Biochemist: The target is a nuclear transport factor 2 family protein from Actinomycetota: MTVGVDPTPCRALLEGIRARDGDRIAACFGPGAVLRALTPHQLREEHGPEAIADRYRYWLEPLAGFEVVEADATPIADRVRVRYWFRGRDPEKGPQENEHTAYATVESGRISALNLSCAGFRPAGPPDGSAA

The starting minibinder has 75 residues: EEEEEEEEEEEFDEEELEEEIEEVMEEDSEPDGSRKAYRILQRYFLILHTSGISDEDWEIIQKLYKRIKVHYGIR

Structure prediction before any mutation:
Amino acid sequence: MTVGVDPTPCRALLEGIRARDGDRIAACFGPGAVLRALTPHQLREEHGPEAIADRYRYWLEPLAGFEVVEADATPIADRVRVRYWFRGRDPEKGPQENEHTAYATVESGRISALNLSCAGFRPAGPPDGSAA
Amino acid sequence: EEEEEEEEEEEFDEEELEEEIEEVMEEDSEPDGSRKAYRILQRYFLILHTSGISDEDWEIIQKLYKRIKVHYGIR
């Protein structure tokens, strides 16, 4: 009779990310929530919903034509694995894509810890062929 | 009421992580070296996520990340 962790706040986080809506992102986190992010260019630790939302704004807002290609939030043991593959156009490097894989701890219906690993940006698709 | 986390002791050793990264830094130069070192760190970080991550483990990740950046001259 093991009840799995509730992925609901993580699925809400994915919706906030799809919309690049920092307020919706912040709402998913508890007041003492911690984000620990390992990325190729930056190591980040943010405390509290607003700092976490600001980090997401920093990551996502520069990308023109931003879209999430695939995403899921899956309970695994006592965590929720949150994955999203996203694309956008960088002002200097052109079309880019990236993937975040994170594990979330959920407490009282909100995310209390999000430990995130970034695959790193890479060129998206062929140099041409995309009309959009 | 909670079980012991025995897997952590047998699966991944912080010393093994450090050794693997140091081998890459000694053997591999750019453009591949920093990417290889980062991927080792990333794999370890992902395993810690499924087992939970302590403040001490996070500190080790931070130290190794800085060493990789210094070694390869990355800002």

Where do they meet?

Structural biologist: Mostly on the target's strands, around Arg36 to Glu45, Arg79, Thr101, Tyr103 and Asn115 to Ala119. The binder's second helix presents Tyr38, Gln42, Phe45, Leu46, His49 and Thr50, and its third Asp55, Trp58, Gln62 and Tyr65. Every structure and binding outcome here is computed, not measured.

Biochemist: Is p.His49Ala + p.Ser51Lys + p.Ile53Leu a gain-of-binding variant?

Structural biologist: Yes, the predicted gain is large, and it becomes the parent sequence. Ala49 keeps histidine's contact with target Tyr103 but gives up Asn115. In the binder's loop, where isoleucine only grazed Asn115, Leu53 rests against target Asn115 and Arg36, its backbone hydrogen-bonding to the latter. Lys51 still just brushes target Arg79, which gains a bond to binder Thr50's backbone. The smaller residue 49 may let the loop settle, but no edit is isolated.

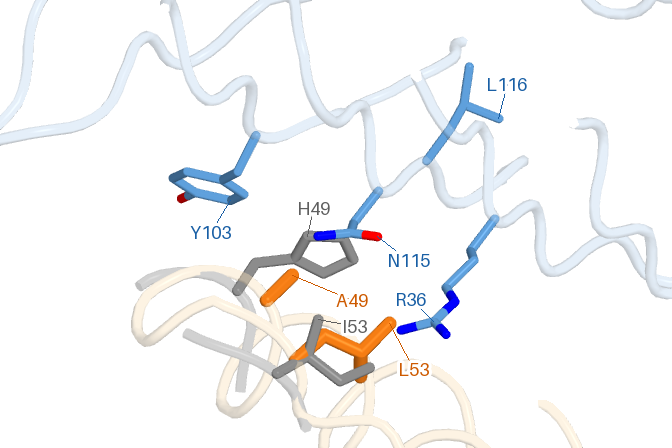
p.His49Ala and p.Ile53Leu beside target Arg36, Tyr103 and Asn115, with old side chains gray, new ones orange and target residues blue. The close-ups each come from a single predicted structure, whose polar contacts are dashed; a bond that most other predictions lack is treated as absent in the text.

Biochemist: Is binding preserved, improved or reduced after p.Phe45Gly + p.Leu53Lys?

Structural biologist: Sharply reduced, with no reliable complex predicted. Phe45 covered target Leu38 and Asn115 to Ser117; glycine removes that ring and tends to destabilize helices. Lysine puts positive charge where leucine met target Arg36. Either could be responsible.

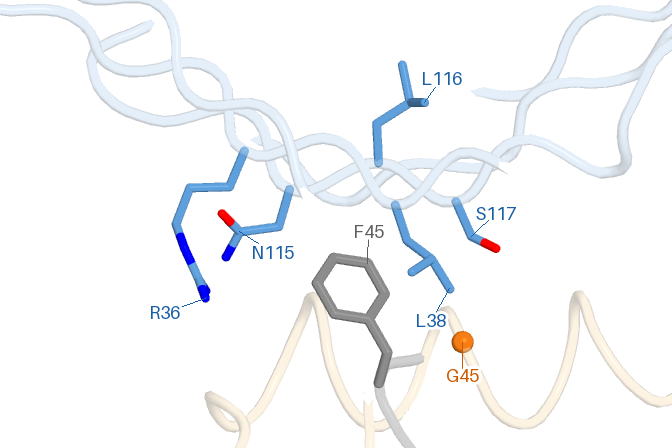
p.Phe45Gly with target Leu38, Asn115, Leu116 and Ser117.

Biochemist: Does p.Lys51Arg + p.Lys69Gln + p.Arg75Ser raise, lower or preserve binding?

Structural biologist: It preserves predicted binding, and the parent sequence stays. Arg51's backbone bonds to target Arg79, while Gln69 loses lysine's bond to the target His41 backbone. Binder position 75 makes no lasting contact either way.

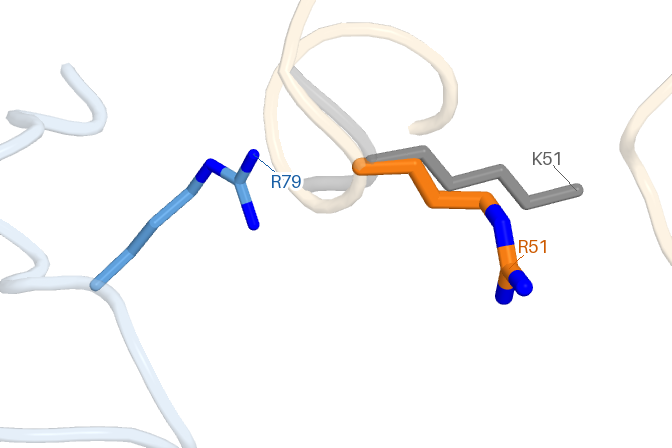
p.Lys51Arg beside target Arg79.

Biochemist: Does p.Ser29Pro + p.Tyr65His compromise binding relative to the parent sequence?

Structural biologist: No, it is a predicted improvement, and both edits carry forward. In the third helix, His65 retains tyrosine's packing against target Leu38, Gln42 and Leu43 and its bonds to the Thr39 and Pro40 backbone, dropping the bond to Gln42 but touching His41. The smaller ring may suit this turn, or Pro29, off the interface, may stiffen a binder loop.

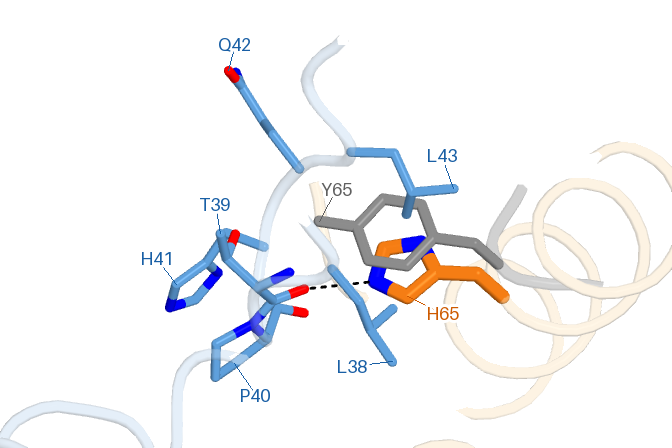
p.Tyr65His with target Leu38 through Leu43.

Biochemist: Would p.Arg39Gln + p.Thr50Ile + p.Asp55Glu gain binding?

Structural biologist: No, it is neutral in the model and is not kept. Ile50 meets target Tyr103 and Arg79 as threonine did, and Glu55 maintains the salt bridge to target Arg36. Binder residue 39 remains off the interface.

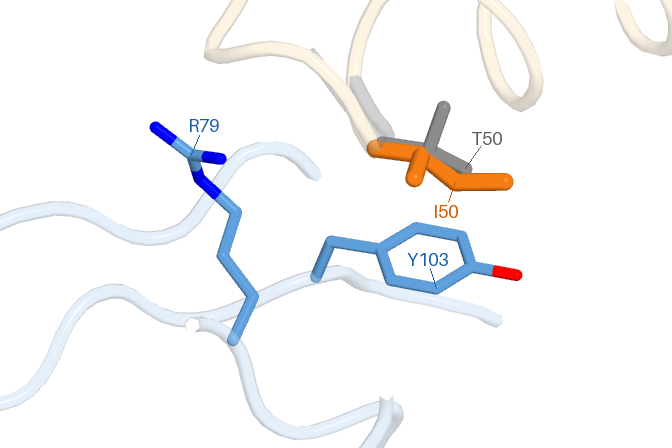
p.Thr50Ile beside target Arg79 and Tyr103.

Biochemist: What happens to binding with p.Leu41Tyr + p.Leu53Tyr + p.Ile74Glu?

Structural biologist: The prediction drops steeply, leaving no trustworthy placement. Binder Leu41 lay against target Leu38, and Leu53 against Arg36 and Asn115, so tyrosines may crowd both spots. Binder Ile74 only skimmed target His41.

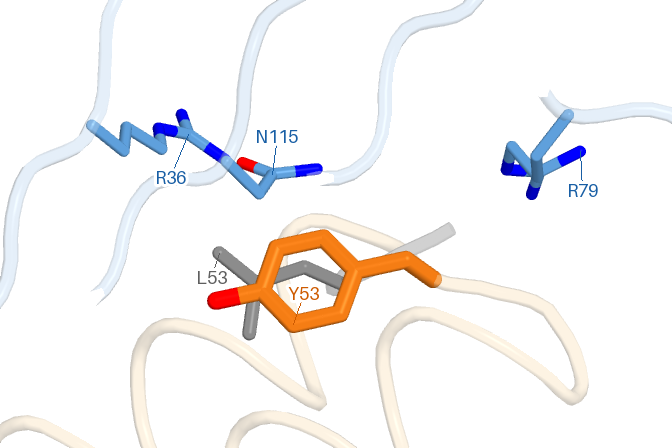
p.Leu53Tyr with target Arg36, Arg79 and Asn115.

Biochemist: Which way does p.Thr50Ala + p.Leu53Glu + p.Ile61Tyr move binding?

Structural biologist: The model lowers it greatly. Glu53 trades leucine's packing for a salt bridge to target Arg79 and a hydrogen bond to Asn115, which may not repay the cost of desolvating a charge. Ala50 keeps target Tyr103 but loses the Arg79 bond. Tyr61 no longer brushes target Leu38, and binder His65 loses Leu38 and Thr39.

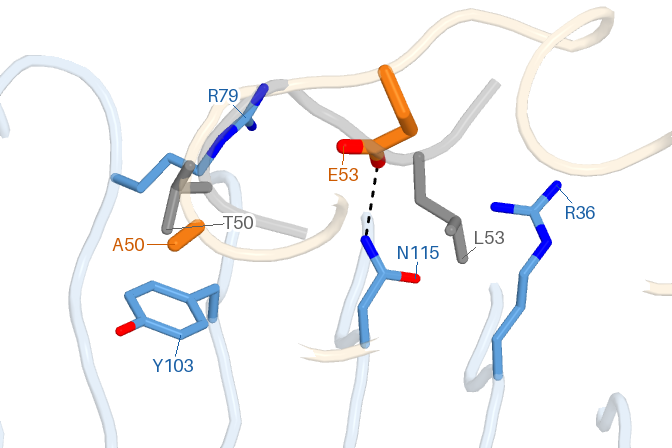
p.Leu53Glu and p.Thr50Ala with target Arg36, Arg79, Tyr103 and Asn115.

Biochemist: Is binding compromised by p.Leu46Gln + p.Ala49Phe?

Structural biologist: Yes, severely, by prediction. Leu46 sat against target Thr101, Tyr103 and Ser117, which polar glutamine hardly reaches. Phe49 extends beyond Tyr103 to target Asn115 and Leu116 and bonds to Arg79 through its backbone, but its bulk may hold the helix away.

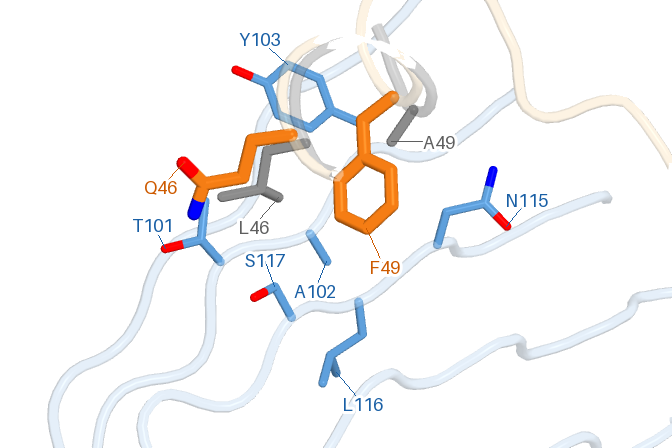
p.Leu46Gln and p.Ala49Phe with target Thr101, Tyr103 and Asn115 to Ser117.

Biochemist: Should p.Thr50Phe + p.Ser54Asp + p.Arg75Ser count as a gain?

Structural biologist: No, computed binding is about level, so the parent sequence stands. Phe50 keeps threonine's contacts and adds target Ile76, suggesting room there. Asp54, like serine, just grazes target Arg36, which loses its bond to binder Leu53's backbone. Ser75 again makes no lasting contact.

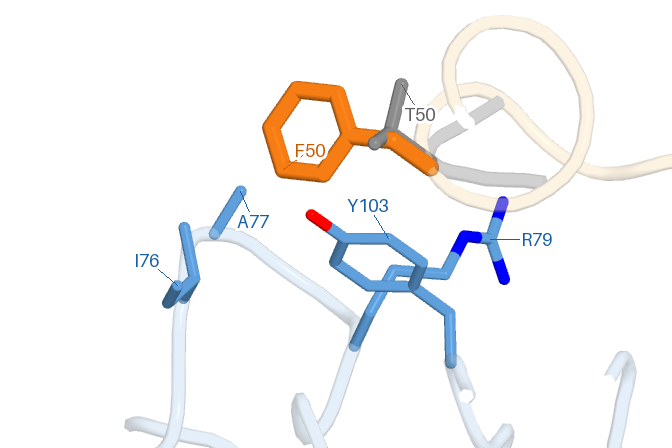
p.Thr50Phe with target Ile76, Arg79 and Tyr103.

Biochemist: Is binding preserved, improved or reduced following p.Tyr38Trp + p.Leu46Phe?

Structural biologist: Much reduced in the prediction. Trp38 still covers target Leu38 to Pro40 but loses tyrosine's hydrogen bonds to the Leu38 and Cys118 backbone. Phe46 keeps leucine's neighbors, yet binder Leu41 and His65 leave target Leu38, hinting that the larger rings shift the helices.

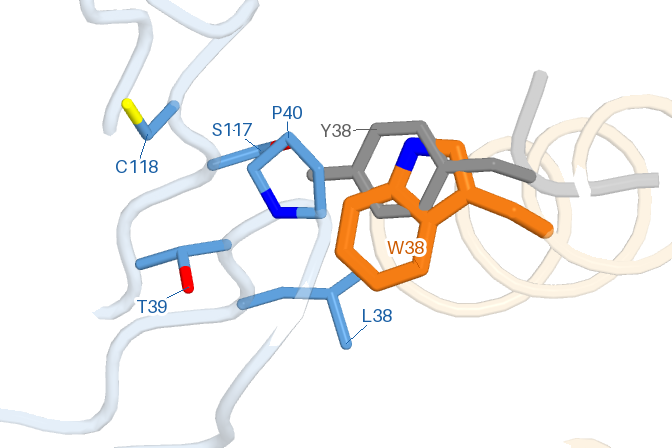
p.Tyr38Trp with target Leu38, Thr39, Pro40 and Cys118.

Biochemist: Does p.Thr50Ala + p.Leu64Asn raise, lower or preserve it?

Structural biologist: It raises predicted binding, giving a new parent sequence. Ala50 keeps threonine's packing on target Tyr103 and backbone bond to Arg79, and binder residue 64 stays clear of the target, so contacts don't explain the gain. Alanine's helix preference may help. Its presence in an earlier losing variant now points suspicion toward its companions there.

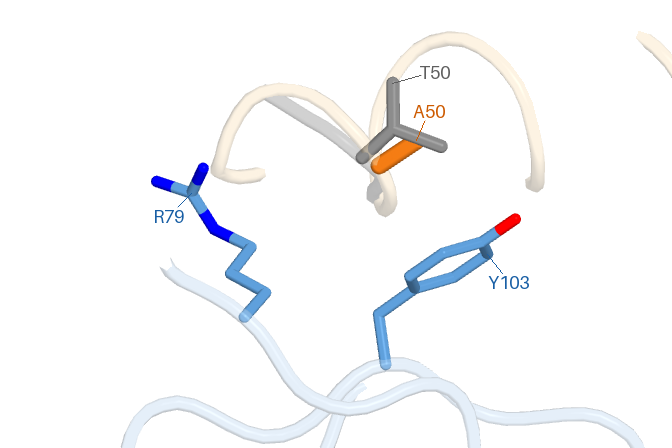
p.Thr50Ala beside target Arg79 and Tyr103.

Biochemist: Does p.Tyr38His + p.Ala49Tyr + p.His65Lys compromise binding?

Structural biologist: Yes, badly: the model finds no dependable arrangement. Binder Tyr38 and His65 both hydrogen-bonded to the backbone of the target's Leu38 to Pro40 stretch, and their replacements may not reproduce that geometry. Tyr49 also adds bulk where alanine met target Tyr103.

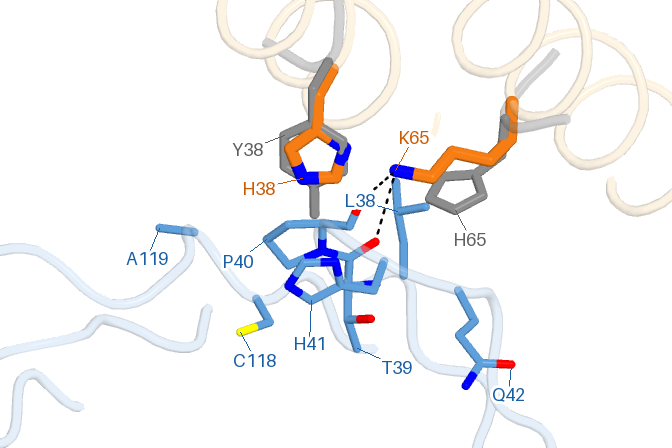
p.Tyr38His and p.His65Lys with target Leu38 to Gln42 and Cys118.

Biochemist: Is p.Lys51Glu + p.Ile61Lys a gain-of-binding variant?

Structural biologist: No, it is predicted to lose binding. Despite the complementary charge, Glu51 only brushes target Arg79, losing the backbone bond lysine now makes. Lys61 abandons isoleucine's packing against target Leu38 and merely skims Leu43; binder His65 loses Leu38 too. Charge probably suits that hydrophobic spot poorly.

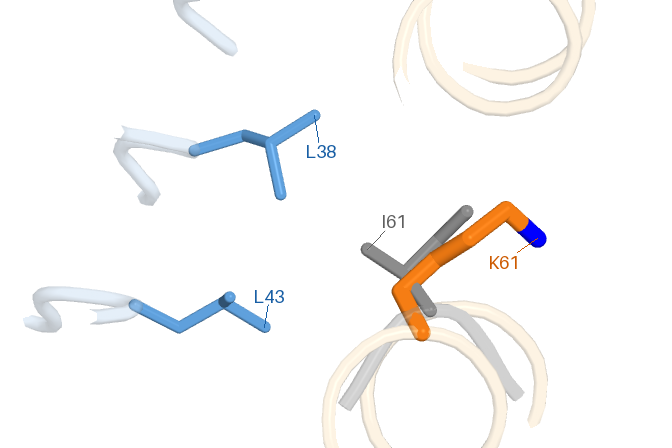
p.Ile61Lys beside target Leu38 and Leu43.

Biochemist: How does binding fare after p.Leu53Tyr + p.Ser54Leu?

Structural biologist: It is heavily reduced in the model. Tyr53 holds neither of leucine's target partners, Arg36 and Asn115. Leu54 takes over Asn115, whereas serine lay near Arg36, suggesting a rearranged binder loop.

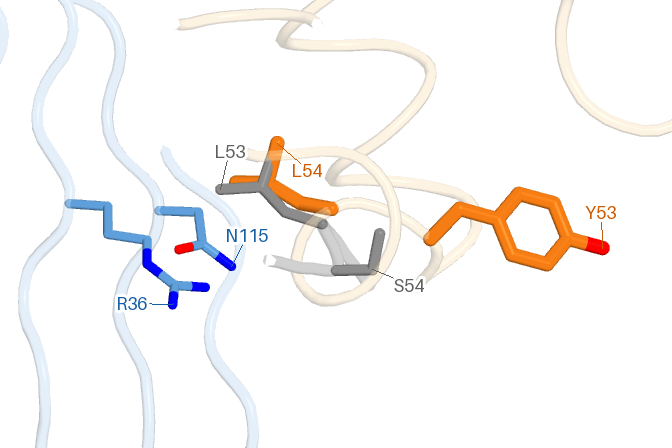
p.Leu53Tyr and p.Ser54Leu with target Arg36 and Asn115.

Biochemist: Does p.Ala49Val + p.Leu53Glu raise, lower or preserve binding?

Structural biologist: It lowers predicted binding substantially. Val49 adds target Asn115 and a backbone bond to Arg79, though its branching suits helices poorly. Glu53 forms a salt bridge, this time with target Arg36, again at the expense of leucine's packing.

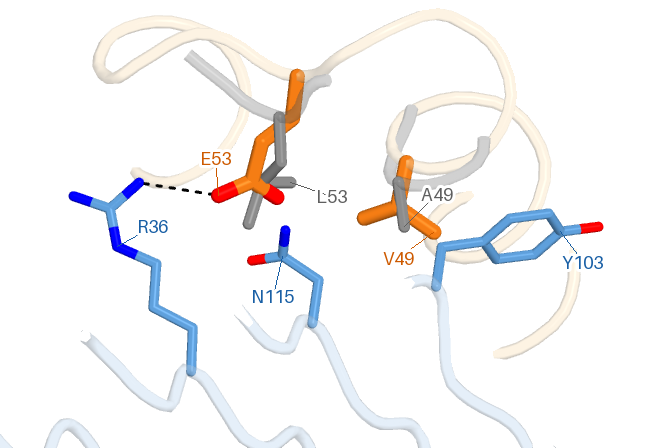
p.Ala49Val and p.Leu53Glu with target Arg36, Tyr103 and Asn115.

Biochemist: Is anything compromised by p.Glu1Asp + p.Lys66Arg?

Structural biologist: No, the prediction roughly matches the parent sequence, which stays. Both edits conserve charge, and neither position engages the target before or after.

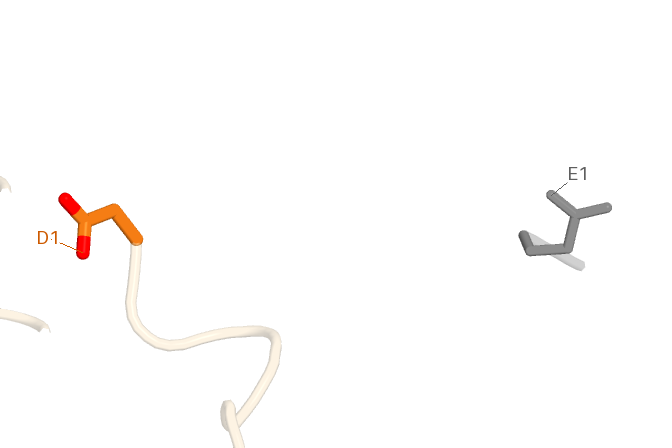
p.Glu1Asp, with the old binder laid onto the new pose and no target residue near enough to draw.

Biochemist: Would p.Ala49Gly + p.Gly52Pro gain binding?

Structural biologist: No, the predicted loss is large. Gly49 bonds to target Arg79 through its backbone but lacks the methyl that met Tyr103. Pro52 loses glycine's light touch on target Asn115 and may restrict the turn out of the helix. New contacts from the binder's tail to target His41 and Lys93 don't compensate.

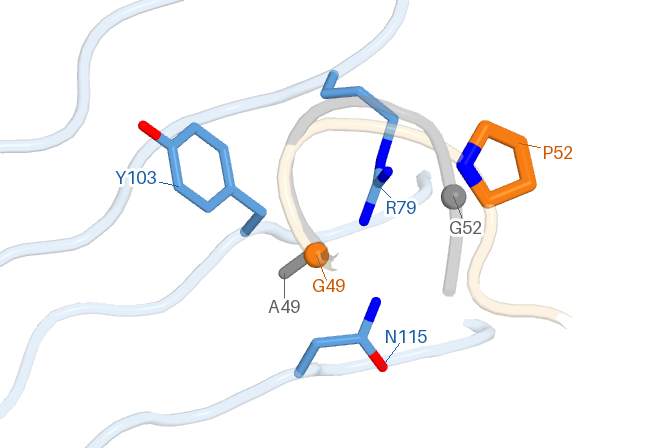
p.Ala49Gly and p.Gly52Pro with target Arg79, Tyr103 and Asn115.

Biochemist: Which design comes out best?

Structural biologist: The one carrying p.Ser29Pro + p.His49Ala + p.Thr50Ala + p.Ser51Lys + p.Ile53Leu + p.Leu64Asn + p.Tyr65His. It has a confidently modelled interface and is predicted to bind far better than the start: EEEEEEEEEEEFDEEELEEEIEEVMEEDPEPDGSRKAYRILQRYFLILAAKGLSDEDWEIIQKNHKRIKVHYGIR

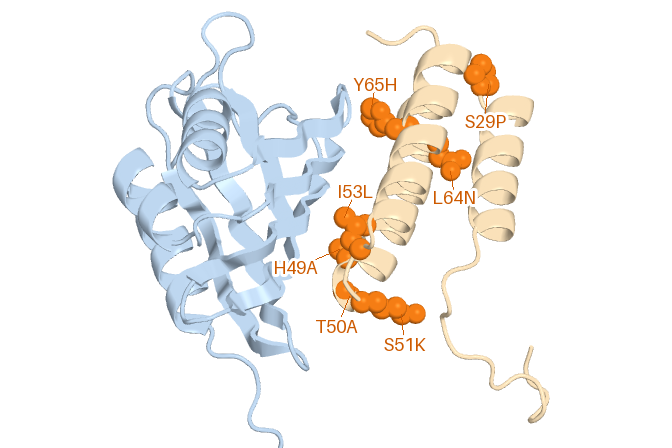
The final complex, target pale blue and binder pale orange, with side chains that differ from the start as orange spheres.

Biochemist: What does this target want from a binder?

Structural biologist: The predictions favor close hydrophobic packing across its strands: binder Phe45 over target Leu38 and Asn115 to Ser117, Leu46 and a small Ala49 against Tyr103, and Leu53 against Arg36 and Asn115. Binder Leu41 and Ile61 cover target Leu38, and Trp58 meets Arg36 and Leu43. They also favor rings that hydrogen-bond to the target's backbone, binder Tyr38 and His65, and an acid at 55 facing target Arg36. Binder position 50 tolerates varied sizes, with alanine in the best design.

They disfavor glycine at binder positions 45 or 49, enlarging Ala49, replacing Tyr38 or Leu46, charge or tyrosine at 53 or 61, and proline at 52. These edits all came in combinations, so individual blame remains an inference.